Scientist: The site centres on a glutamate in a target helix, with tyrosines close by. The target is a gamma-glutamylcyclotransferase AIG2-like domain-containing protein from Cytophagales, possibly just one domain of it.

Target: MEYLFVYGTLLSTFPENPFRLFLEKNTQFVGEAFTYGKLFLVDYYPGLIPNNHHENHKVFGEIVNFNGSLDILAYLDEYEDFNSNDISNSLYIRELKECFLLENNKSFNCHTYIYNKNVDNLKFLTNGRFILR

Starting 68-residue minibinder: QRASSSARNFSEEQLEFLLEYYKLKAEIFEARIAAGGPNRDLREDILRRARRKVAEYEAAIREVEARQ

Here is the predicted structure of the unmutated complex.
Amino acid sequence: MEYLFVYGTLLSTFPENPFRLFLEKNTQFVGEAFTYGKLFLVDYYPGLIPNNHHENHKVFGEIVNFNGSLDILAYLDEYEDFNSNDISNSLYIRELKECFLLENNKSFNCHTYIYNKNVDNLKFLTNGRFILR
Amino acid sequence: QRASSSARNFSEEQLEFLLEYYKLKAEIFEARIAAGGPNRDLREDILRRARRKVAEYEAAIREVEARQ
């Protein structure tokens, strides 16, 4: 059983995203969650950046689970534009990251897409939540 | 010209979804760049990546169809 943390356009609050059909068919909702990190607005979608060691910012989202299938992760990687054969050039990098359920603070090591470009000119979403208007 | 190894492992239906997804993304970023505003270099990089993906998936679909 593997876990995915989503915090952007893959959230259940965006039901019109066509990729949601794939997620709903291949994953089960575990719960609302957070991970430690900073959230920035890349464009119409966000990016997560690790905290510096003095920071305790949180990013909020959802954990889903799935049976560990190379096909599921490979397809997600194409959707997120992560290339494991050219990590440094990828816009997002997939890493395992500890995430915590809001309900009970139980933790899971979740696949998470980490933004891999400069954020200096991007809007910092200080509340750690991605909401389209 | 050659599809990536991960793209070769997808069904034609999955490749068609990815193709349409990145075509739409390219259209969105073309419009955002044309409208102006901040982060032009980032948006141009995103557009170039989307166009590369479109070409990759078009090639992969042709390869899958040729094997039929």

Colleague: That glutamate is Glu78. All structures and outcomes here are computed predictions, and real binding may differ.

Scientist: The first step is Leu42Ile, in the binder's third helix. The leucine grazes the target's Val42, Tyr115 and Leu122. What happens?

Colleague: A predicted loss, so the start remains the running best. Isoleucine brushes the target's Tyr115, Asn118 and Leu122. Such faint contacts explain little, though branching near the backbone may suit the helix less.

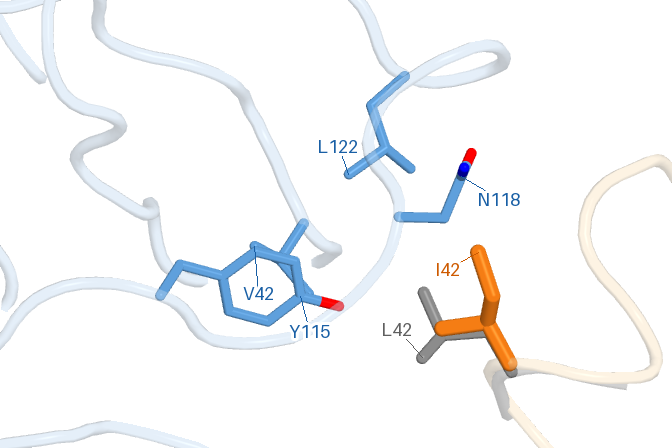
Leu42Ile near the target's Val42, Tyr115, Asn118 and Leu122, with the old side chain gray, the new one orange and target residues blue. Each close-up shows one of several predicted models, with close polar atoms joined by dashes; the description keeps to bonds found in a majority of the models.

Scientist: In the same helix, binder Tyr57 hydrogen-bonds to the target's Glu78. What about Tyr57Phe?

Colleague: The prediction hardly moves, and tyrosine stays. Phenylalanine has no hydroxyl to offer but rests against Glu78, which suggests that this hydrogen bond is dispensable.

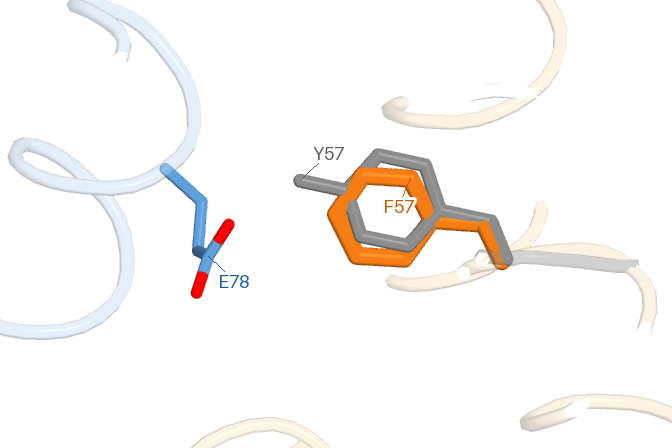
Tyr57Phe beside the target's Glu78.

Scientist: Next come Ala7Val, Arg43Tyr and Arg62Ala together. Of the old residues, only Arg43 has a steady partner, forming a salt bridge with the target's Asp43.

Colleague: That is a predicted gain, and all three enter the running best. Binder Val7, in the first helix, packs against the target's Glu78, Tyr43 skims its Val42 and Asp43, and Ala62 makes no lasting contact. Binder Tyr21 gains a hydrogen bond to the target's Tyr44, which binder Phe29 leaves, and the loop residues Pro38 and Asn39 reach the target's Asn121. These additions may outweigh the lost salt bridge, but no single mutation can take the credit.

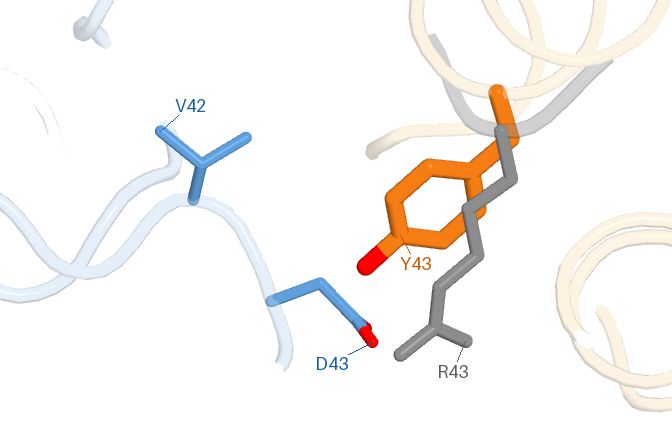
Arg43Tyr beside the target's Val42 and Asp43.

Scientist: Binder Ile46, in the third helix, lies against the target's Leu91. How does Ile46Leu fare?

Colleague: It brings a large predicted loss and is discarded. Leucine still meets Leu91, and binder Tyr43 gains contact with the target's Asp43. However, binder Lys25 leaves the target's Tyr45, Pro38 leaves its Asn121, and Tyr21 moves its hydrogen bond from the target's Tyr44 to the Tyr79 backbone. Isoleucine's shape may help seat the whole binder.

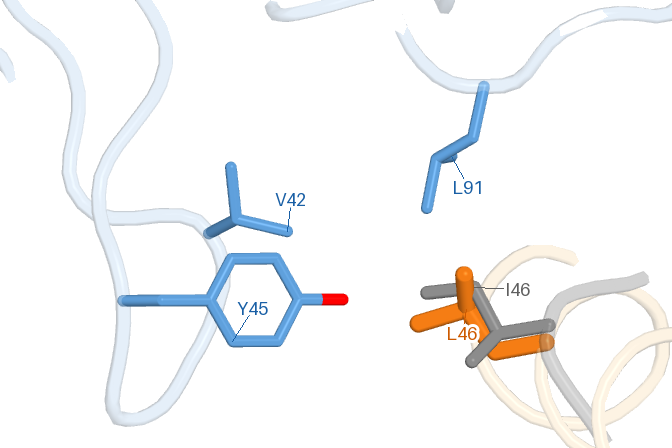
Ile46Leu among the target's Val42, Tyr45 and Leu91.

Scientist: In the binder's second helix, Phe17 packs against the target's Pro18 and Phe19. What does Phe17Asn do?

Colleague: It yields a predicted gain, and Asn17 joins the running best. Asparagine only brushes the target's Pro18, Phe19 and Tyr75, so added contact is not the explanation. Perhaps a smaller side chain fits this edge more comfortably than a bulky ring.

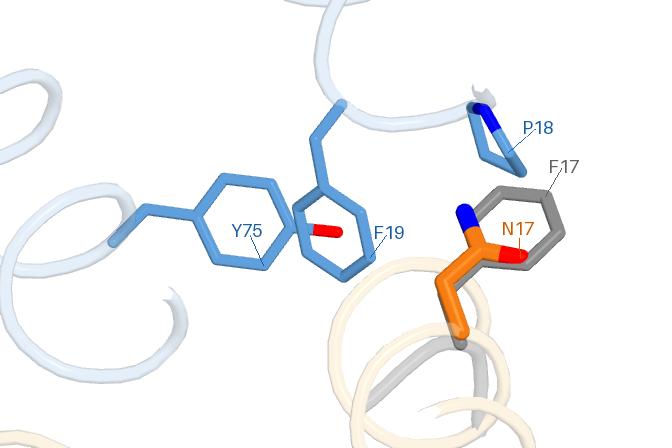
Phe17Asn near the target's Pro18, Phe19 and Tyr75.

Scientist: Now Tyr21His, Leu42Met and Glu44Leu. Binder Tyr21 sits against the target's Phe19, Tyr44 and Tyr79, hydrogen-bonding to Tyr44. Leu42 now packs against the target's Lys117, and Glu44 has no steady partner.

Colleague: The prediction is about level, so none is kept. His21 holds the target's Phe19 and Tyr79 but gives up Tyr44, Met42 turns to its Leu122, and Leu44 stays clear. The binder's loop releases the target's Asn121, while binder Arg49 gains a salt bridge to its Asp81. These changes may offset one another.

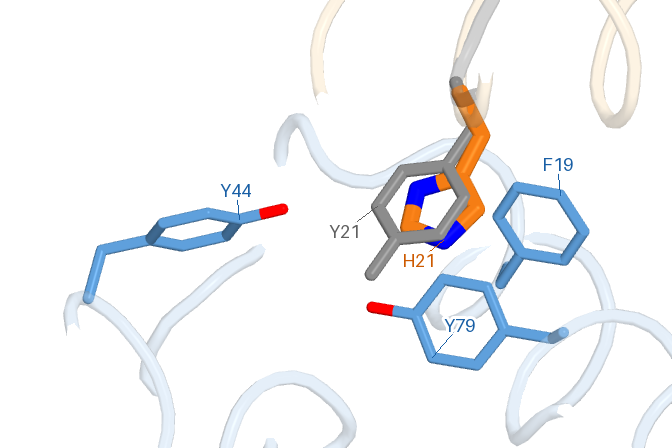
Tyr21His among the target's Phe19, Tyr44 and Tyr79.

Scientist: And Val7Pro, Tyr43Gly and Lys53Leu? Binder Val7 leans on the target's Glu78, and Tyr43 skims its Val42 and Asp43. Lys53, in the third helix, forms salt bridges with the target's Glu78 and Asp81.

Colleague: The predicted loss is large, and the set is dropped. None of the new residues keeps a steady hold on the target. Leucine cannot pair with the two acids, and proline and glycine both tend to destabilize helices, so any of the three could be responsible.

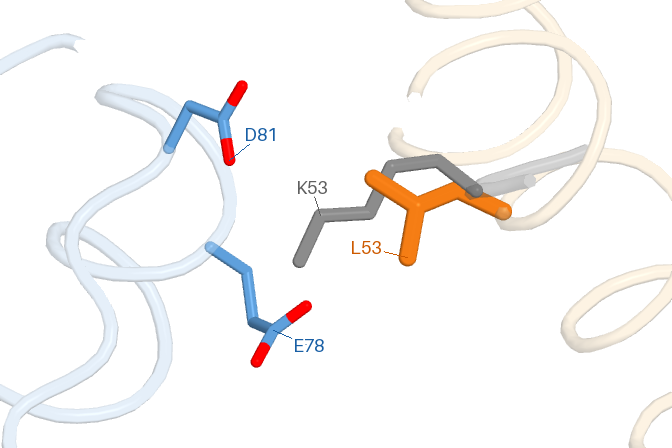
Lys53Leu near the target's Glu78 and Asp81.

Scientist: This step combines Leu18Met, Tyr22Glu and Glu56Tyr. In the binder's second helix, Leu18 nestles against the target's Phe19, Tyr75 and Glu78. Tyr22 packs against Glu78 and hydrogen-bonds to the target's backbone there and at Tyr79. Binder Glu56 sits near the like charge of Glu78.

Colleague: A large predicted loss rules the combination out. Met18 shifts to the target's Phe19 and Tyr79, while Glu22 and Tyr56 find no stable partner. Binder Phe10 and Gln14 also lose contacts along the target's helix. Trading a backbone-bonding tyrosine for an acid beside an acidic patch is a plausible cause, though it is not isolated.

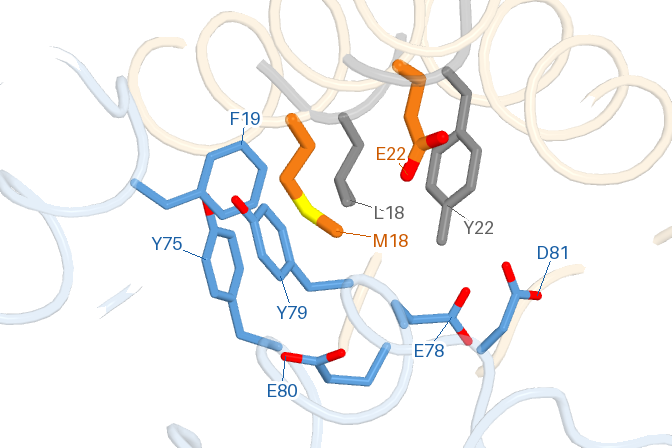
Leu18Met and Tyr22Glu by the target's Phe19, Tyr75, Glu78, Tyr79, Glu80 and Asp81.

Scientist: What of Asn17Ala with Tyr21His and Leu42Met? Binder Asn17 grazes the target's Pro18, Phe19 and Tyr75, Tyr21 meets its Phe19, Tyr44 and Tyr79, and Leu42 its Lys117.

Colleague: No real change is predicted, and the running best stands. Ala17 packs against the target's Phe19, His21 against Phe19 and Tyr79, and Met42 against Leu122. Binder position 17 seems to need a modest size more than asparagine's amide specifically.

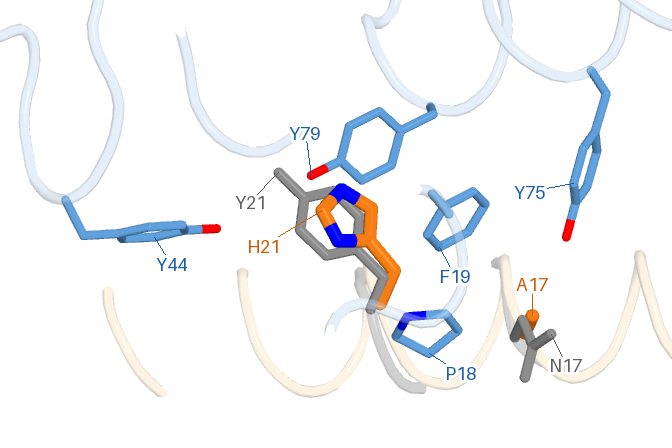
Tyr21His and Asn17Ala near the target's Pro18, Phe19, Tyr44, Tyr75 and Tyr79.

Scientist: Then Tyr21His alone, replacing the ring that touches the target's Phe19 and Tyr79 and hydrogen-bonds to its Tyr44?

Colleague: It comes out roughly even, so tyrosine remains. Histidine packs against Phe19 and Tyr79 and hydrogen-bonds to the Tyr79 backbone instead. Either polar ring appears to suit this aromatic cluster.

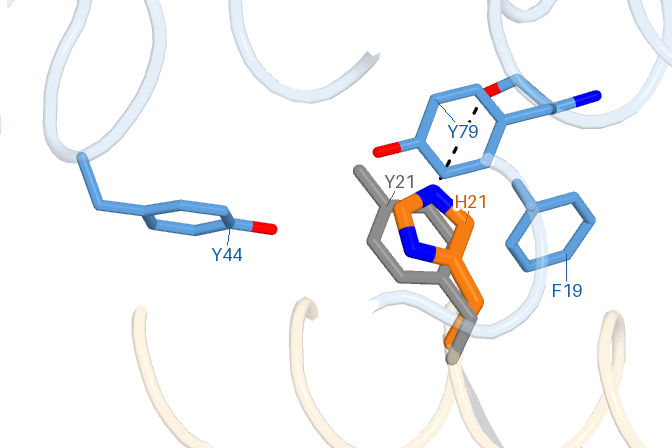
Tyr21His with the target's Phe19, Tyr44 and Tyr79.

Scientist: Further along the second helix, binder Ile28 rests on the target's Tyr44. How about Ile28Val?

Colleague: Neither a gain nor a loss is predicted, and isoleucine is retained. Valine still reaches Tyr44, so the extra carbon probably contributes little.

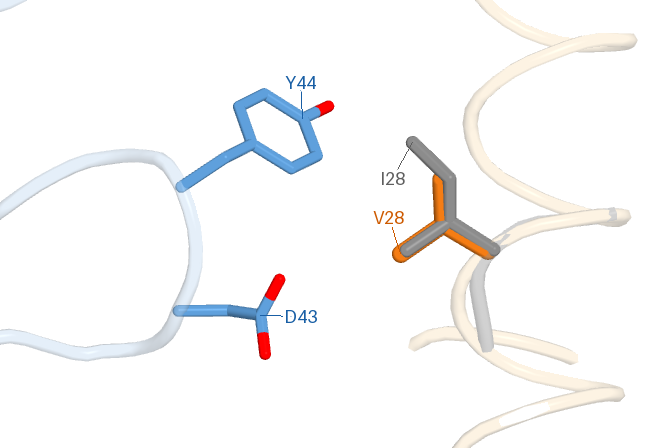
Ile28Val beside the target's Asp43 and Tyr44.

Scientist: Next are Leu18Gln, Asn39Lys and Glu56Ile. Binder Leu18 contacts the target's Phe19, Tyr75 and Glu78, Asn39 hydrogen-bonds to the backbone of its Asn121, and Glu56 lies near its Glu78.

Colleague: These are rejected with a large predicted loss. The binder cannot be placed reliably, so there are no new contacts to read. A polar glutamine in leucine's hydrophobic seat is a reasonable suspect, but the other mutations may contribute.

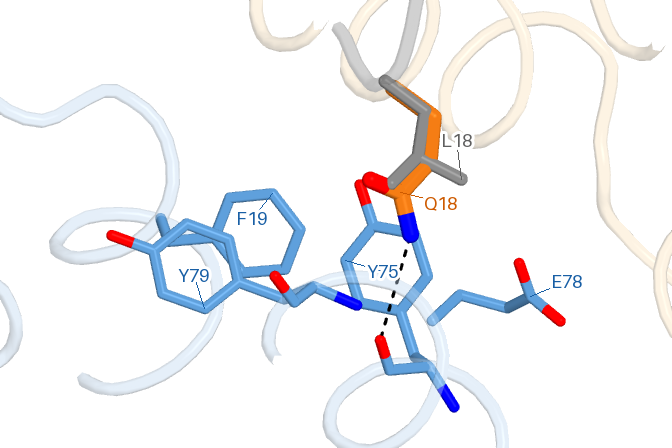
Leu18Gln with the target's Phe19, Tyr75, Glu78 and Tyr79.

Scientist: Binder Arg52, in the third helix, has no steady contact with the target. What follows from Arg52Asp?

Colleague: The prediction is essentially unchanged, and arginine stays. Aspartate finds no partner either, which probably explains why reversing the charge is tolerated. Nearby, binder Arg49 pairs with the target's Asp81, and Ile46 slips off its Leu91.

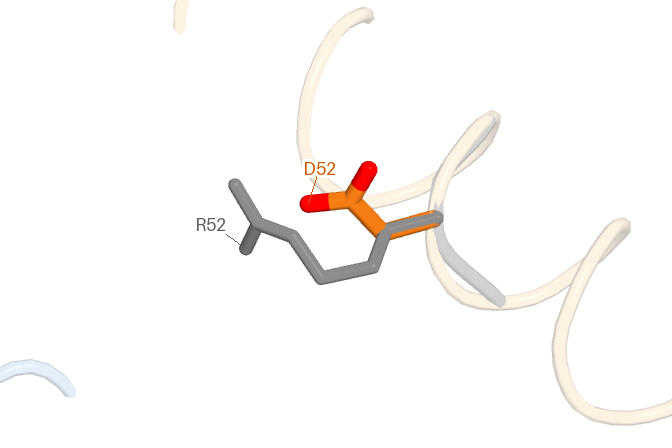
Arg52Asp, with no target residue close enough to be drawn.

Scientist: Consider Phe10Leu, Ser11Thr and Leu42Met. In the binder's first loop, Phe10 covers the target's Ala74, Tyr75 and Glu78, while Ser11 has no regular partner. Leu42 lies against the target's Lys117.

Colleague: The result is a predicted loss, so they are set aside. Leu10 reaches only the target's Tyr75, Thr11 stays clear, and Met42 meets its Leu122. Met42 also appears in the level combinations, so suspicion falls on the loop, where leucine covers less of the target's helix than the ring does.

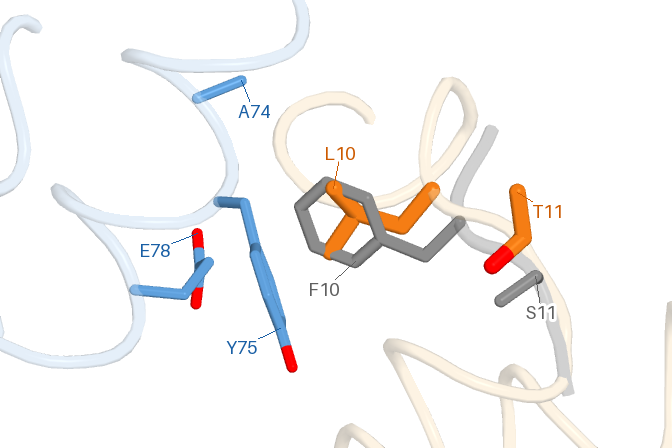
Phe10Leu and Ser11Thr near the target's Ala74, Tyr75 and Glu78.

Scientist: What about Phe10Leu with Lys25Tyr and Arg32Leu? Binder Phe10 spans that same patch. In the second helix, Lys25 packs against the target's Tyr45, and Arg32 both packs against its Asp43 and forms a salt bridge with it.

Colleague: That gives a large predicted loss and is not carried forward. The binder docks differently, with Leu10 on the target's Glu78 and Leu32 on its Glu16. Tyr25 lies against the target's own Asn17, Pro18, Phe19 and Tyr79, hydrogen-bonding to the first and last. Losing the grip on Asp43 and Tyr45 may free the binder to shift, though the mutations cannot be separated.

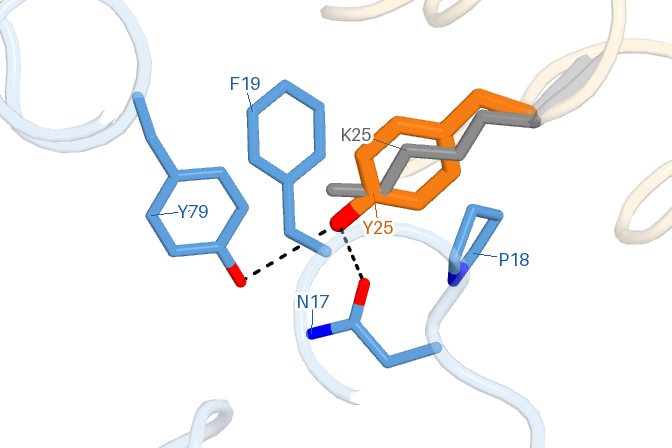
Lys25Tyr by the target's Asn17, Pro18, Phe19 and Tyr79, with the old binder laid onto the new pose.

Scientist: And Asn17Ser, Leu18Val and Pro38Leu? Binder Asn17 brushes the target's Pro18, Phe19 and Tyr75, Leu18 packs against its Phe19, Tyr75 and Glu78, and Pro38 against its Asn121.

Colleague: A predicted loss leaves the running best in place. Ser17 and Leu38 keep their predecessors' partners, but Val18 no longer reaches the target's Glu78, and binder Tyr21 loses its packing against the target's Tyr44. Valine may be too short for this seat, though it is not tested alone.

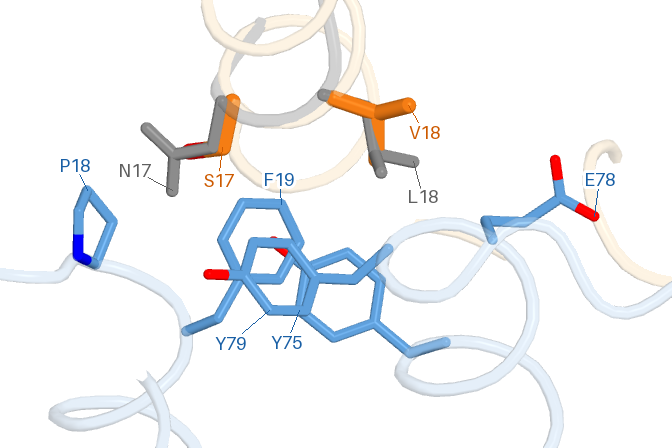
Leu18Val and Asn17Ser near the target's Pro18, Phe19, Tyr75, Glu78 and Tyr79.

Scientist: Which design is best overall?

Colleague: The one carrying Ala7Val, Phe17Asn, Arg43Tyr and Arg62Ala. It shows a large predicted gain over the start, with a confidently modelled interface.

Final binder: QRASSSVRNFSEEQLENLLEYYKLKAEIFEARIAAGGPNRDLYEDILRRARRKVAEYEAAIAEVEARQ

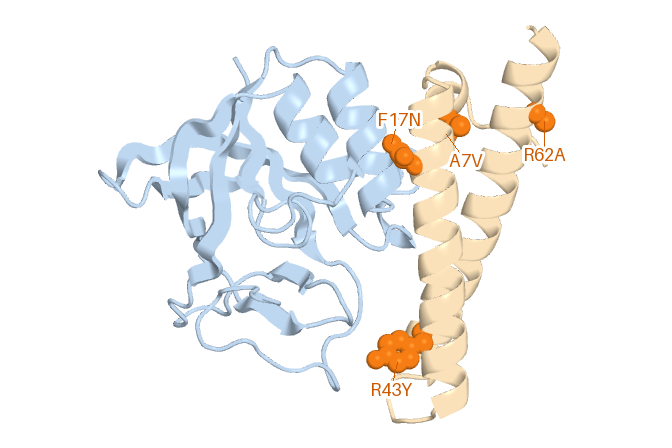
The final complex, with the target pale blue, the binder pale orange and side chains that differ from the start as orange spheres.

Scientist: So what does this target want from a binder?

Colleague: The predictions favor hydrophobic cover around the target's Phe19, Tyr75 and Glu78, supplied by binder Phe10 and Leu18, with Tyr22 bonding to the target's backbone. They also favor positive charges facing its acids: binder Lys53 at Glu78 and Asp81, and Arg32 at Asp43, with Lys25 lying against the target's Tyr45. Those preferences are inferred from combined mutations.

Single mutations give firmer evidence. On the binder, they favor isoleucine over leucine at 46, leucine over isoleucine at 42, and the smaller asparagine over phenylalanine at 17. Position 21 accepts tyrosine or histidine, 57 either tyrosine or phenylalanine, 28 isoleucine or valine, and 52 either charge. The predictions discourage shrinking Phe10, replacing Leu18, putting an acid at 22, stripping the charges at 32 and 53, and placing proline or glycine in the helices.